The target is the 26 kDa periplasmic immunogenic protein from Tissierella, possibly just one domain of it. Its binding site consists of a helix, the exposed edge of a neighboring strand and some nearby loops. The binder is a 92-residue minibinder that meets this surface mainly with its first helix and second strand.

Target sequence: MDKRIIRVKGVGKASMTPDQIKININLKSSNASYEKTIEMANKDLENIRRALKSEGFEKEDIKTVNFNVDTKYENETTSFNNYKRKFIGYEVIHSLKIEFENDSQKLGRVLNELTKSKSNPEFSIFYNLKDETEFKNQMLKNAIEDSRRKAIVIAEASGVRLGEILNINYSLDEEKFYSTPLSLQKGMSFISENISIVPEDLKSTDTVDIAWEIEK

Starting binder sequence: SRRRSADDDFAQETIRPSADSSDAITALLLRALALQQRFQRDRGRLQAIIRVTNDDDDDDDDGYTLEVRIVDADNGEPLAFLEMFSTNADPR

In silico complex, binder last:
């Protein structure tokens, strides 16, 4: 009762130009008073909102990713060789993100507003895809095509005929994120009067296992 | 740093731009990208983290300091540090 099959792992590659910029922004506030720490954090957020409103970001476009309040202590050794923790205050780390179209002129203006915001921001810049569906679909299509191409070669070299697909085994990685950090690319990247930063294309692979029936 | 591997693993620069803040940011980012590309050839994915320290002590301008750290995206190891000042009040 042995089935005659050809089992092939297909590997699909895709490359796509990022169409979205994501900026992660971290705001840090510290004070001995809890209420003053929160007040400082709220002022920093409002300063960011004001700075970005000129570039078309409304309140709902500036999303909180994380808001964390910690107590801070310092260890001090006393003259008795005792170990003592000294409370020094509170710290808020407020993580925000904004996302907008891949437009190098707008990126330059957004960065300028962040630097003038008076919020002491820390930020990182990523290029990604607004909708990863097409990128994922292209990799999967390429993986299936690669499996079929290999199966045809194997069948022909073995003197058999490739039959119908019997089984497709595919697993999607739900936590896979497609993004590229800020990078310099050659070409039309530099304009003497304006910032022109062009990301590298996103590249990734997907795989599929397909079993094919052998005919004759 | 004094060792060959230390010079390869860490870079530190201070940039003195002559233009307004937009040109200063561009100059800093371009330098940071060049350093990132140098390290990325031998190391996995890198990240540039930009930190602004706003200066309100001098009411006559909007001074700030830009600091860029190039870090290993997986473990946070620092690989480069760039610093730039944008105030015109003291060009020394």
């Amino acid at each position: 009762m042995d089935k005659r099959i050809i089992r092939v792992k297909g590997v699909g590659k895709a490359s796509m130009t990022p169409d979205q910029i994501k900026i992660n922004i971290n705001l840090k506030s510290s004070n001995a008073s809890y209420e003053k720490t929160i007040e400082m954090a709220n002022k920093d957020l409002e300063n960011i909102r004001r700075a970005l409103k000129s570039e078309g970001f409304e309140k709902e476009d500036i999303k909180t990713v994380n808001f964390n309040v910690d107590t801070k202590y310092e260890n001090e050794t006393t003259s008795f060789n005792n170990y003592k923790r000294k409370f020094i205050g509170y710290e808020v780390i407020h993580s925000l993100k904004i996302e907008f179209e891949n437009d190098s002129q707008k990126l330059g203006r957004v960065l300028n507003e962040l630097t003038k915001s008076k919020s002491n921001p820390e930020f990182s810049i990523f290029y990604n895809l607004k909708d990863e569906t097409e990128f994922k679909n292209q990799m999967l299509k390429n993986a299936i095509e690669d499996s079929r191409r290999k199966a045809i070669v194997i069948a022909e070299a073995s003197g058999v005929r490739l039959g119908e697909i019997l089984n497709i085994n595919y697993s999607l990685d739900e936590e896979k994120f497609y993004s590229t950090p800020l990078s310099l690319q050659k070409g039309m990247s530099f304009i003497s009067e304006n910032i022109s930063i062009v990301p590298e294309d996103l590249k990734s692979t997907d795989t599929v296992d397909i079993a094919w029936e052998i005919e004759k | 740093s004094r060792r060959r591997s230390a010079d390869d693993d860490f870079a530190q620069e201070t940039i003195r731009p002559s233009a307004d803040s937009s040109d200063a940011i561009t100059a800093l980012l371009l330098r940071a990208l060049a350093l990132q590309q140098r390290f990325q050839r031998d190391r996995g994915r890198l990240q540039a983290i930009i930190r602004v320290t706003n200066d309100d002590d001098d009411d006559d301008d909007d001074g700030y300091t830009l600091e860029v750290r190039i870090v290993d995206a997986d473990n946070g190891e620092p690989l480069a540090f760039l610093e730039m000042f944008s105030t015109n009040a003291d060009p020394r």

Nothing here is measured in a lab: the structures and the effect of each change all come from computer prediction. Each variant is built on, and compared with, the best design so far, called the working design. Residues numbered below 100 are the binder's, and those above 100 are the target's.

## Variant 1: Ile50Phe

Ile50, in the second strand, pairs backbone to backbone with target Phe123 and packs against it. With Phe here, predicted affinity is higher, and this becomes the working design. The ring keeps both interactions and also reaches Ile125 and Leu182, probably filling a hydrophobic patch that the smaller Ile only partly covers.

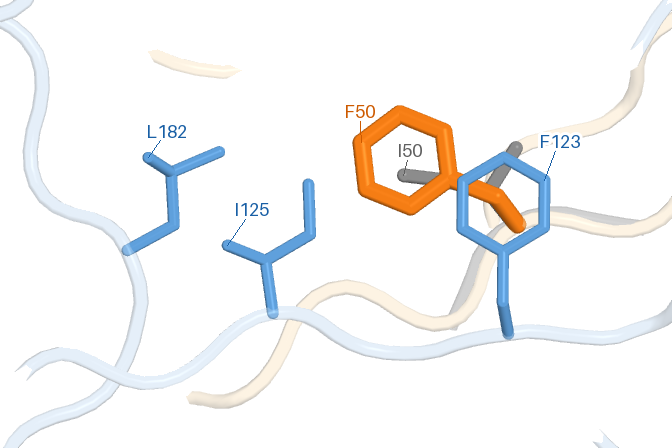
Ile50Phe with target Phe123, Ile125 and Leu182, showing the old side chain in gray, the new one in orange and target residues in blue. Each close-up shows one of several predicted models, with close polar atoms joined by dashes; the text goes by what most predictions agree on, which may be fewer bonds.

## Variant 2: Leu46Lys/Arg51Leu

Both positions are in the second strand, where Leu46 grazes Pro181 and Arg51 rests against Glu122. The variant ranks far lower and is dropped. It has no reliable pose to inspect. Removing a positive charge beside Glu122 may hurt, but so may replacing a hydrophobic strand residue with Lys.

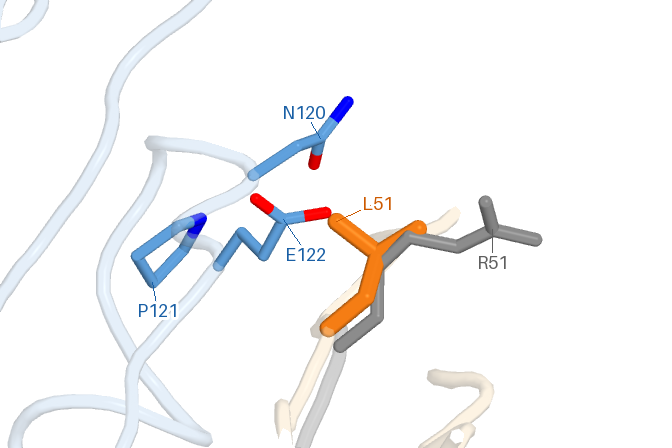
Arg51Leu with target Asn120, Pro121 and Glu122.

## Variant 3: Arg45Thr/Tyr64Leu

Loop residue Arg45 has no lasting target contact in the working design, while Tyr64, in the third strand, lies against Thr115. Predicted affinity is far lower, so neither edit stays. The binder cannot be placed with confidence. Losing the broad aromatic face over Thr115 is a plausible cause, though untested alone.

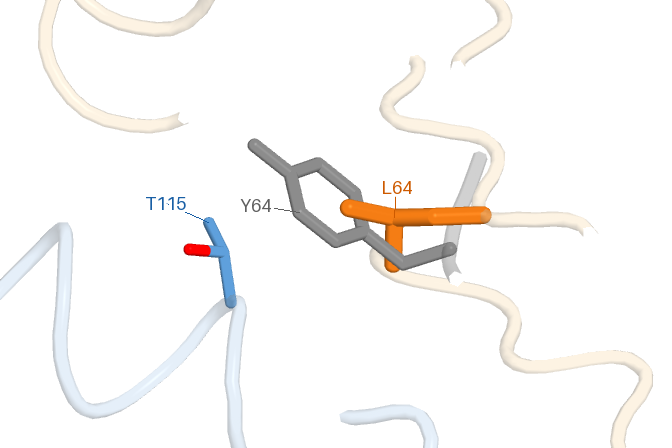
Tyr64Leu with target Thr115.

## Variant 4: Gln47Glu/Phe50Arg

Gln47, in the second strand, hydrogen-bonds to Ser124, and Phe50 covers Phe123, Ile125 and Leu182. This pair ranks far lower and is discarded, with no dependable pose. Arg would bring a charge into a hydrophobic patch, which is usually costly, although the new charge at 47 may contribute.

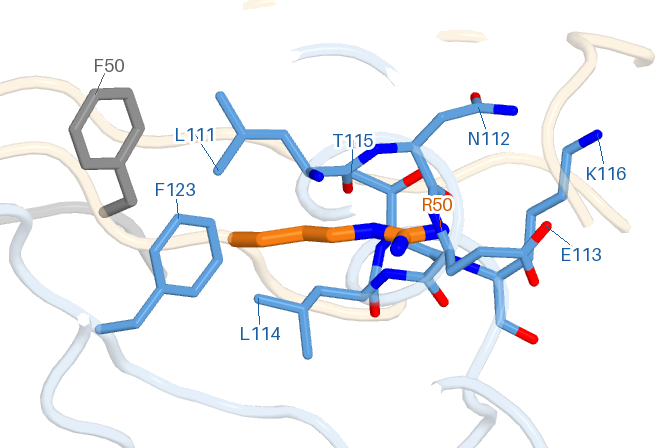
Phe50Arg, with the variant laid onto the earlier design's pose, beside target Leu111 through Lys116 and Phe123.

## Variant 5: Ser22Pro/Ala34Gln

In the first helix, Ser22 just brushes Asn112 and Ala34 makes no consistent contact. The variant ranks higher, and both edits enter the working design.

Pro22 sits against Gly108, Arg109 and Asn112, whereas Gln34 only skims Leu184. Elsewhere Leu29 gains Leu107 and Leu33 gains Ile197, while the Gln47 hydrogen bond and Phe50's contact with Leu182 disappear. Proline suits the start of a helix and may help seat it on the target, but the two edits are not separated.

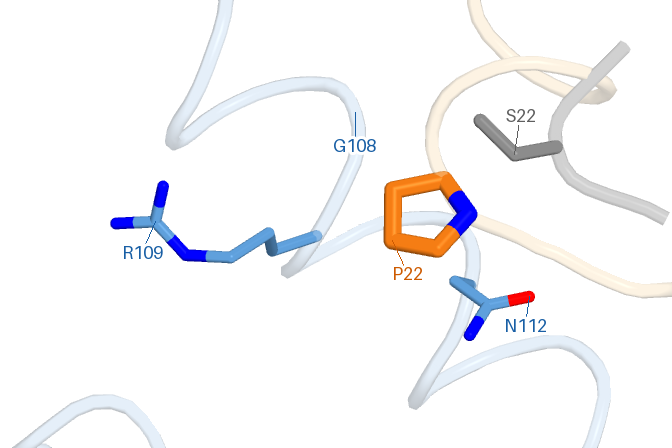
Ser22Pro with target Gly108, Arg109 and Asn112.

## Variant 6: Gln36Phe/Leu66Ala

Gln36, in the first helix, hydrogen-bonds to the Leu182 backbone and packs on Ser183. Leu66, in the third strand, lightly touches Thr115 and Phe123. Predicted affinity falls far lower, and the working design stands. No trustworthy pose emerges. Phe cannot make Gln's side-chain hydrogen bond, and Ala may leave a cavity, so either could be responsible.

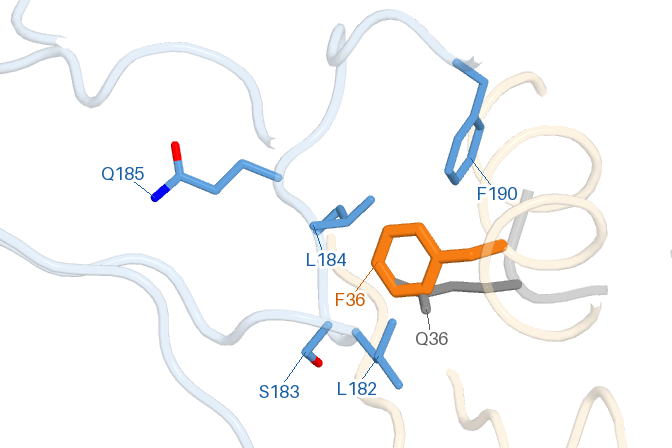
Gln36Phe with target Leu182, Ser183, Leu184, Gln185 and Phe190.

## Variant 7: Leu29Val

From the first helix, Leu29 contacts Leu107, Leu111 and Ile197. Val ranks about the same, so Leu is retained. The shorter side chain keeps Ile197 and trades the two leucines for Leu182, while binder Arg69 loses its salt bridge to Glu122. This hydrophobic area seems to allow more than one packing arrangement.

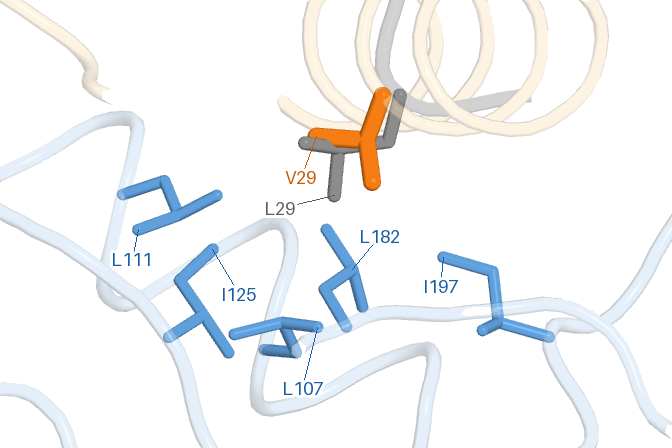
Leu29Val with target Leu107, Leu111, Ile125, Leu182 and Ile197.

## Variant 8: Arg51His/Asn54Gln

Arg51 now only grazes Pro121 and Glu122. Farther along the strand, Asn54 hydrogen-bonds to the backbones of Thr115, Lys118, Ser119 and Asn120, packs on Lys118, and bonds to Asn120 through its own backbone. Predicted affinity is lower, and the edits are left behind.

His51 packs against Glu122, but Gln54 keeps only the bond from its backbone. Its extra methylene probably pushes the amide out of position, though His51 may share the blame.

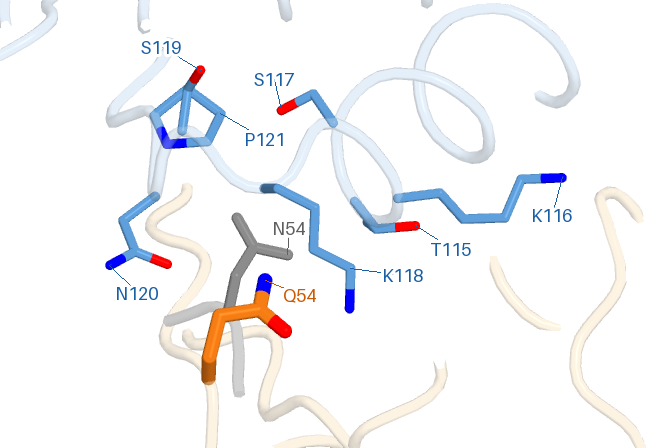
Asn54Gln with target Thr115 through Pro121.

## Variant 9: Gln37Phe/Asn54His

Gln37, in the first helix, makes glancing contact with Leu184, and Asn54 holds the network just described. The result ranks far lower and is not kept. Phe37 finds no stable partner and His54 merely brushes Asn120, although Gln47 regains Ser124. An imidazole ring apparently cannot stand in for the small amide, but Phe37's share is unknown.

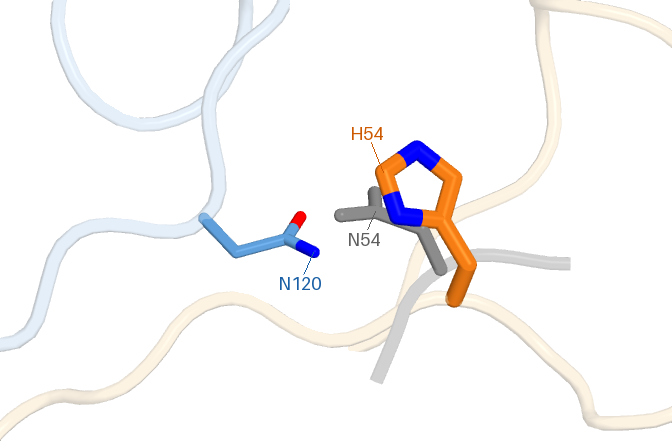
Asn54His with target Asn120, with the old binder laid onto the new pose.

## Variant 10: Asn54Ile/Leu66Ile

Asn54 bonds to the target backbone around Lys118, while Leu66 sits at the fringe of Thr115 and Phe123. Here predicted affinity is far lower, leaving the working design unchanged.

Ile54 retains the Lys118 packing and the backbone bond to Asn120, but its side chain cannot hydrogen-bond. Ile66 packs on Thr115, Gln47 regains Ser124, and Leu33 loses Ser183 and Leu184. The missing polar network is a likely cause, shared with both other replacements of Asn54.

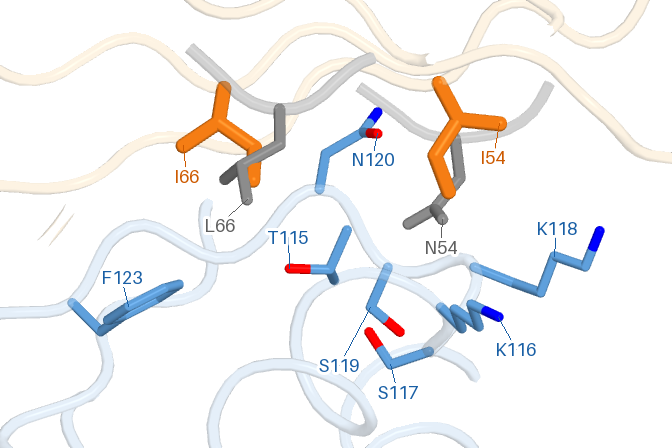
Asn54Ile/Leu66Ile with target Thr115 through Asn120 and Phe123.

## Variant 11: Phe50Leu/Leu66Val

Phe50 pairs with Phe123 and packs on it and Ile125, while Leu66 touches Thr115 and Phe123 only slightly. The variant ranks far lower and is set aside. Without a credible pose, contacts cannot explain the drop. Both side chains stay hydrophobic but shrink, which may leave the area around Phe123 underpacked.

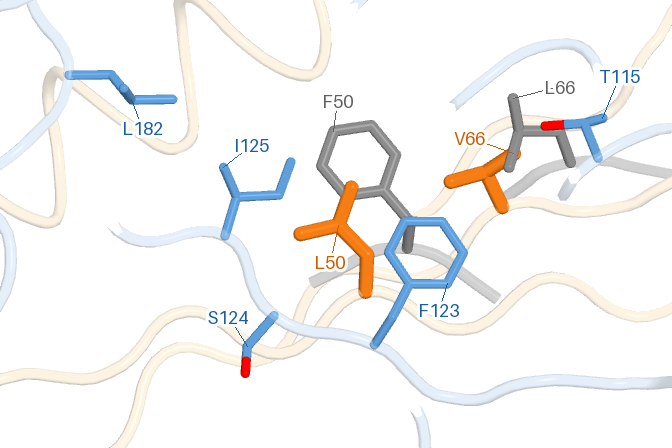
Phe50Leu/Leu66Val with target Thr115, Phe123, Ser124, Ile125 and Leu182.

## Variant 12: Asp23Arg/Thr26Leu

Early in the first helix, Asp23 has no persistent contact and Thr26 rests on Ile195. Predicted affinity is higher, and the pair is carried forward.

Arg23 hydrogen-bonds to the backbones of Ser192 and Glu193 and lies along Ile195. Leu26 keeps Ile195 and adds Ser104 and Gly108. Both may help: Arg brings reach and a positive charge near an acidic residue, and Leu bridges the target's helix and loop.

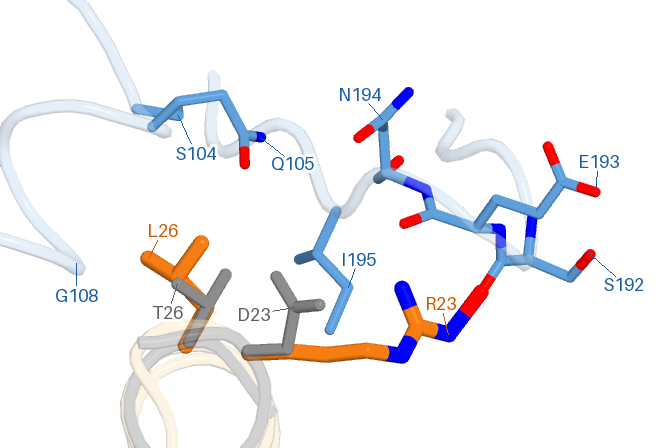
Asp23Arg/Thr26Leu with target Ser104, Gln105, Gly108 and Ser192 through Ile195.

## Variant 13: Arg23Tyr/Ile25Arg

Arg23 makes the loop contacts just described, and its helix neighbor Ile25 packs on Leu111 and Asn112. This combination ranks far lower and goes no further.

Tyr23 still bonds to the Ser192 backbone and packs along the loop. Arg25 hydrogen-bonds to Asn112 and Thr115 but leaves Leu111. Gln47 and Asn54 gain contacts, yet Pro22 loses all its packing. The new polar bonds probably fail to compensate for a less snug fit between the helices.

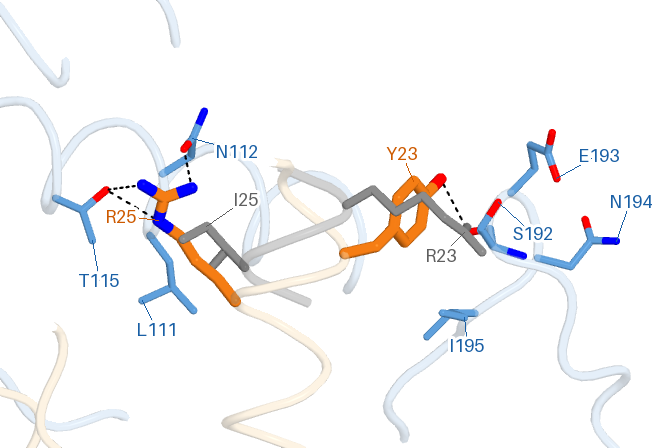
Arg23Tyr/Ile25Arg with target Leu111, Asn112, Thr115 and Ser192 through Ile195.

## Variant 14: Ile49Thr/Asp62His

Ile49, in the second strand, packs on Glu122, and loop residue Asp62 forms a salt bridge with Lys118. Predicted affinity is essentially unchanged, and the edits are not adopted. Thr49 still meets Glu122, while His62 only grazes Lys118. Leu66 gains Phe123 and Leu33 loses Leu184. The salt bridge seems dispensable, unless the other changes offset its loss.

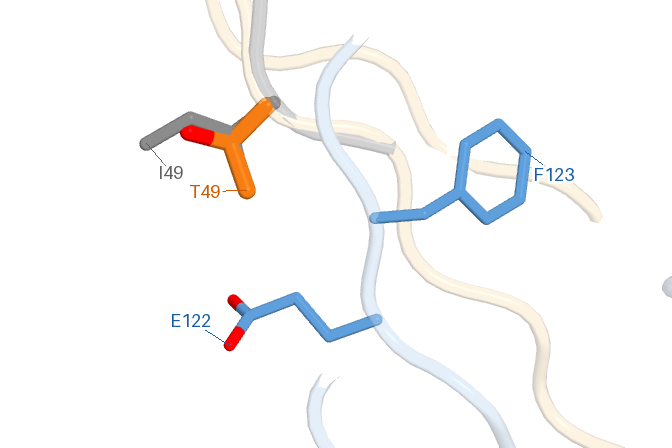
Ile49Thr with target Glu122 and Phe123.

## Variant 15: Leu33Ala/Ala48Leu/Val52Ile

Leu33, in the first helix, contacts Leu182, Ser183, Leu184 and Ile197. In the second strand, Ala48 skims Phe123 and Ser124, while Val52 packs on Thr115 and Pro121 and pairs with the Pro121 backbone. The variant ranks higher and becomes the working design.

Ala33 keeps Ser183 and Leu184, and Leu48 takes up contact with Leu182. Ile52 preserves Val's interactions and adds Leu114 and Phe123, and Leu66 also settles onto Phe123. Shrinking 33 may make room for Leu48 while Ile52 fills spare space, but no edit can be credited individually.

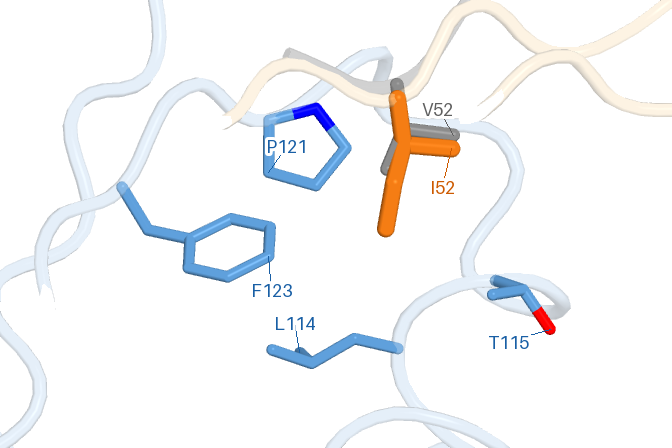
Val52Ile with target Leu114, Thr115, Pro121 and Phe123.

## What this target wants

The best design overall is variant 15, carrying Ser22Pro/Asp23Arg/Thr26Leu/Leu33Ala/Ala34Gln/Ala48Leu/Ile50Phe/Val52Ile. It ranks far higher than the start, with a confidently predicted interface.

Final binder sequence: SRRRSADDDFAQETIRPSADSPRAILALLLRAAQLQQRFQRDRGRLQLIFRITNDDDDDDDDGYTLEVRIVDADNGEPLAFLEMFSTNADPR

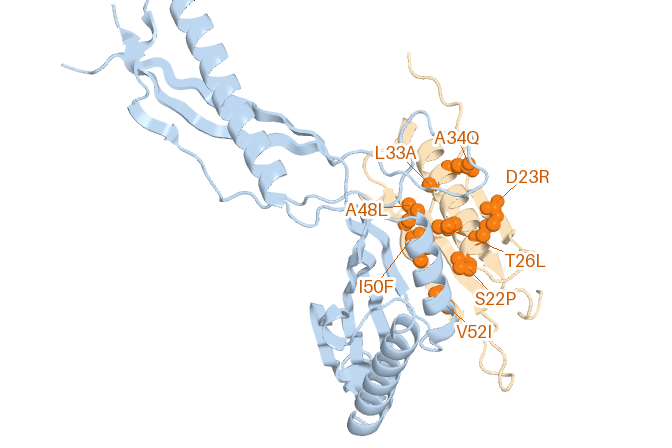
The final complex, with the target pale blue, the binder pale orange and side chains that differ from the start as orange spheres.

The predictions favor a binder strand paired with target Pro121 and Phe123, with an aromatic side chain at 50 and bulky aliphatic ones at 48 and 52. Only Phe50's benefit is shown in isolation. They also favor Asn54, whose short amide reaches the backbone around Lys118.

On the binder's helix, the favored pattern is Pro22 against the target helix, Arg23 reaching the Glu193 backbone, and hydrophobic side chains at 25, 26 and 29, where Val does about as well as Leu. A small residue at 33 works alongside Leu48.

The predictions argue against putting charge at 25 or 50, shrinking Phe50, or replacing Gln36, Arg51, Asn54, Tyr64 or Leu66, though each warning rests on paired edits. Positions 49 and 62 look more forgiving.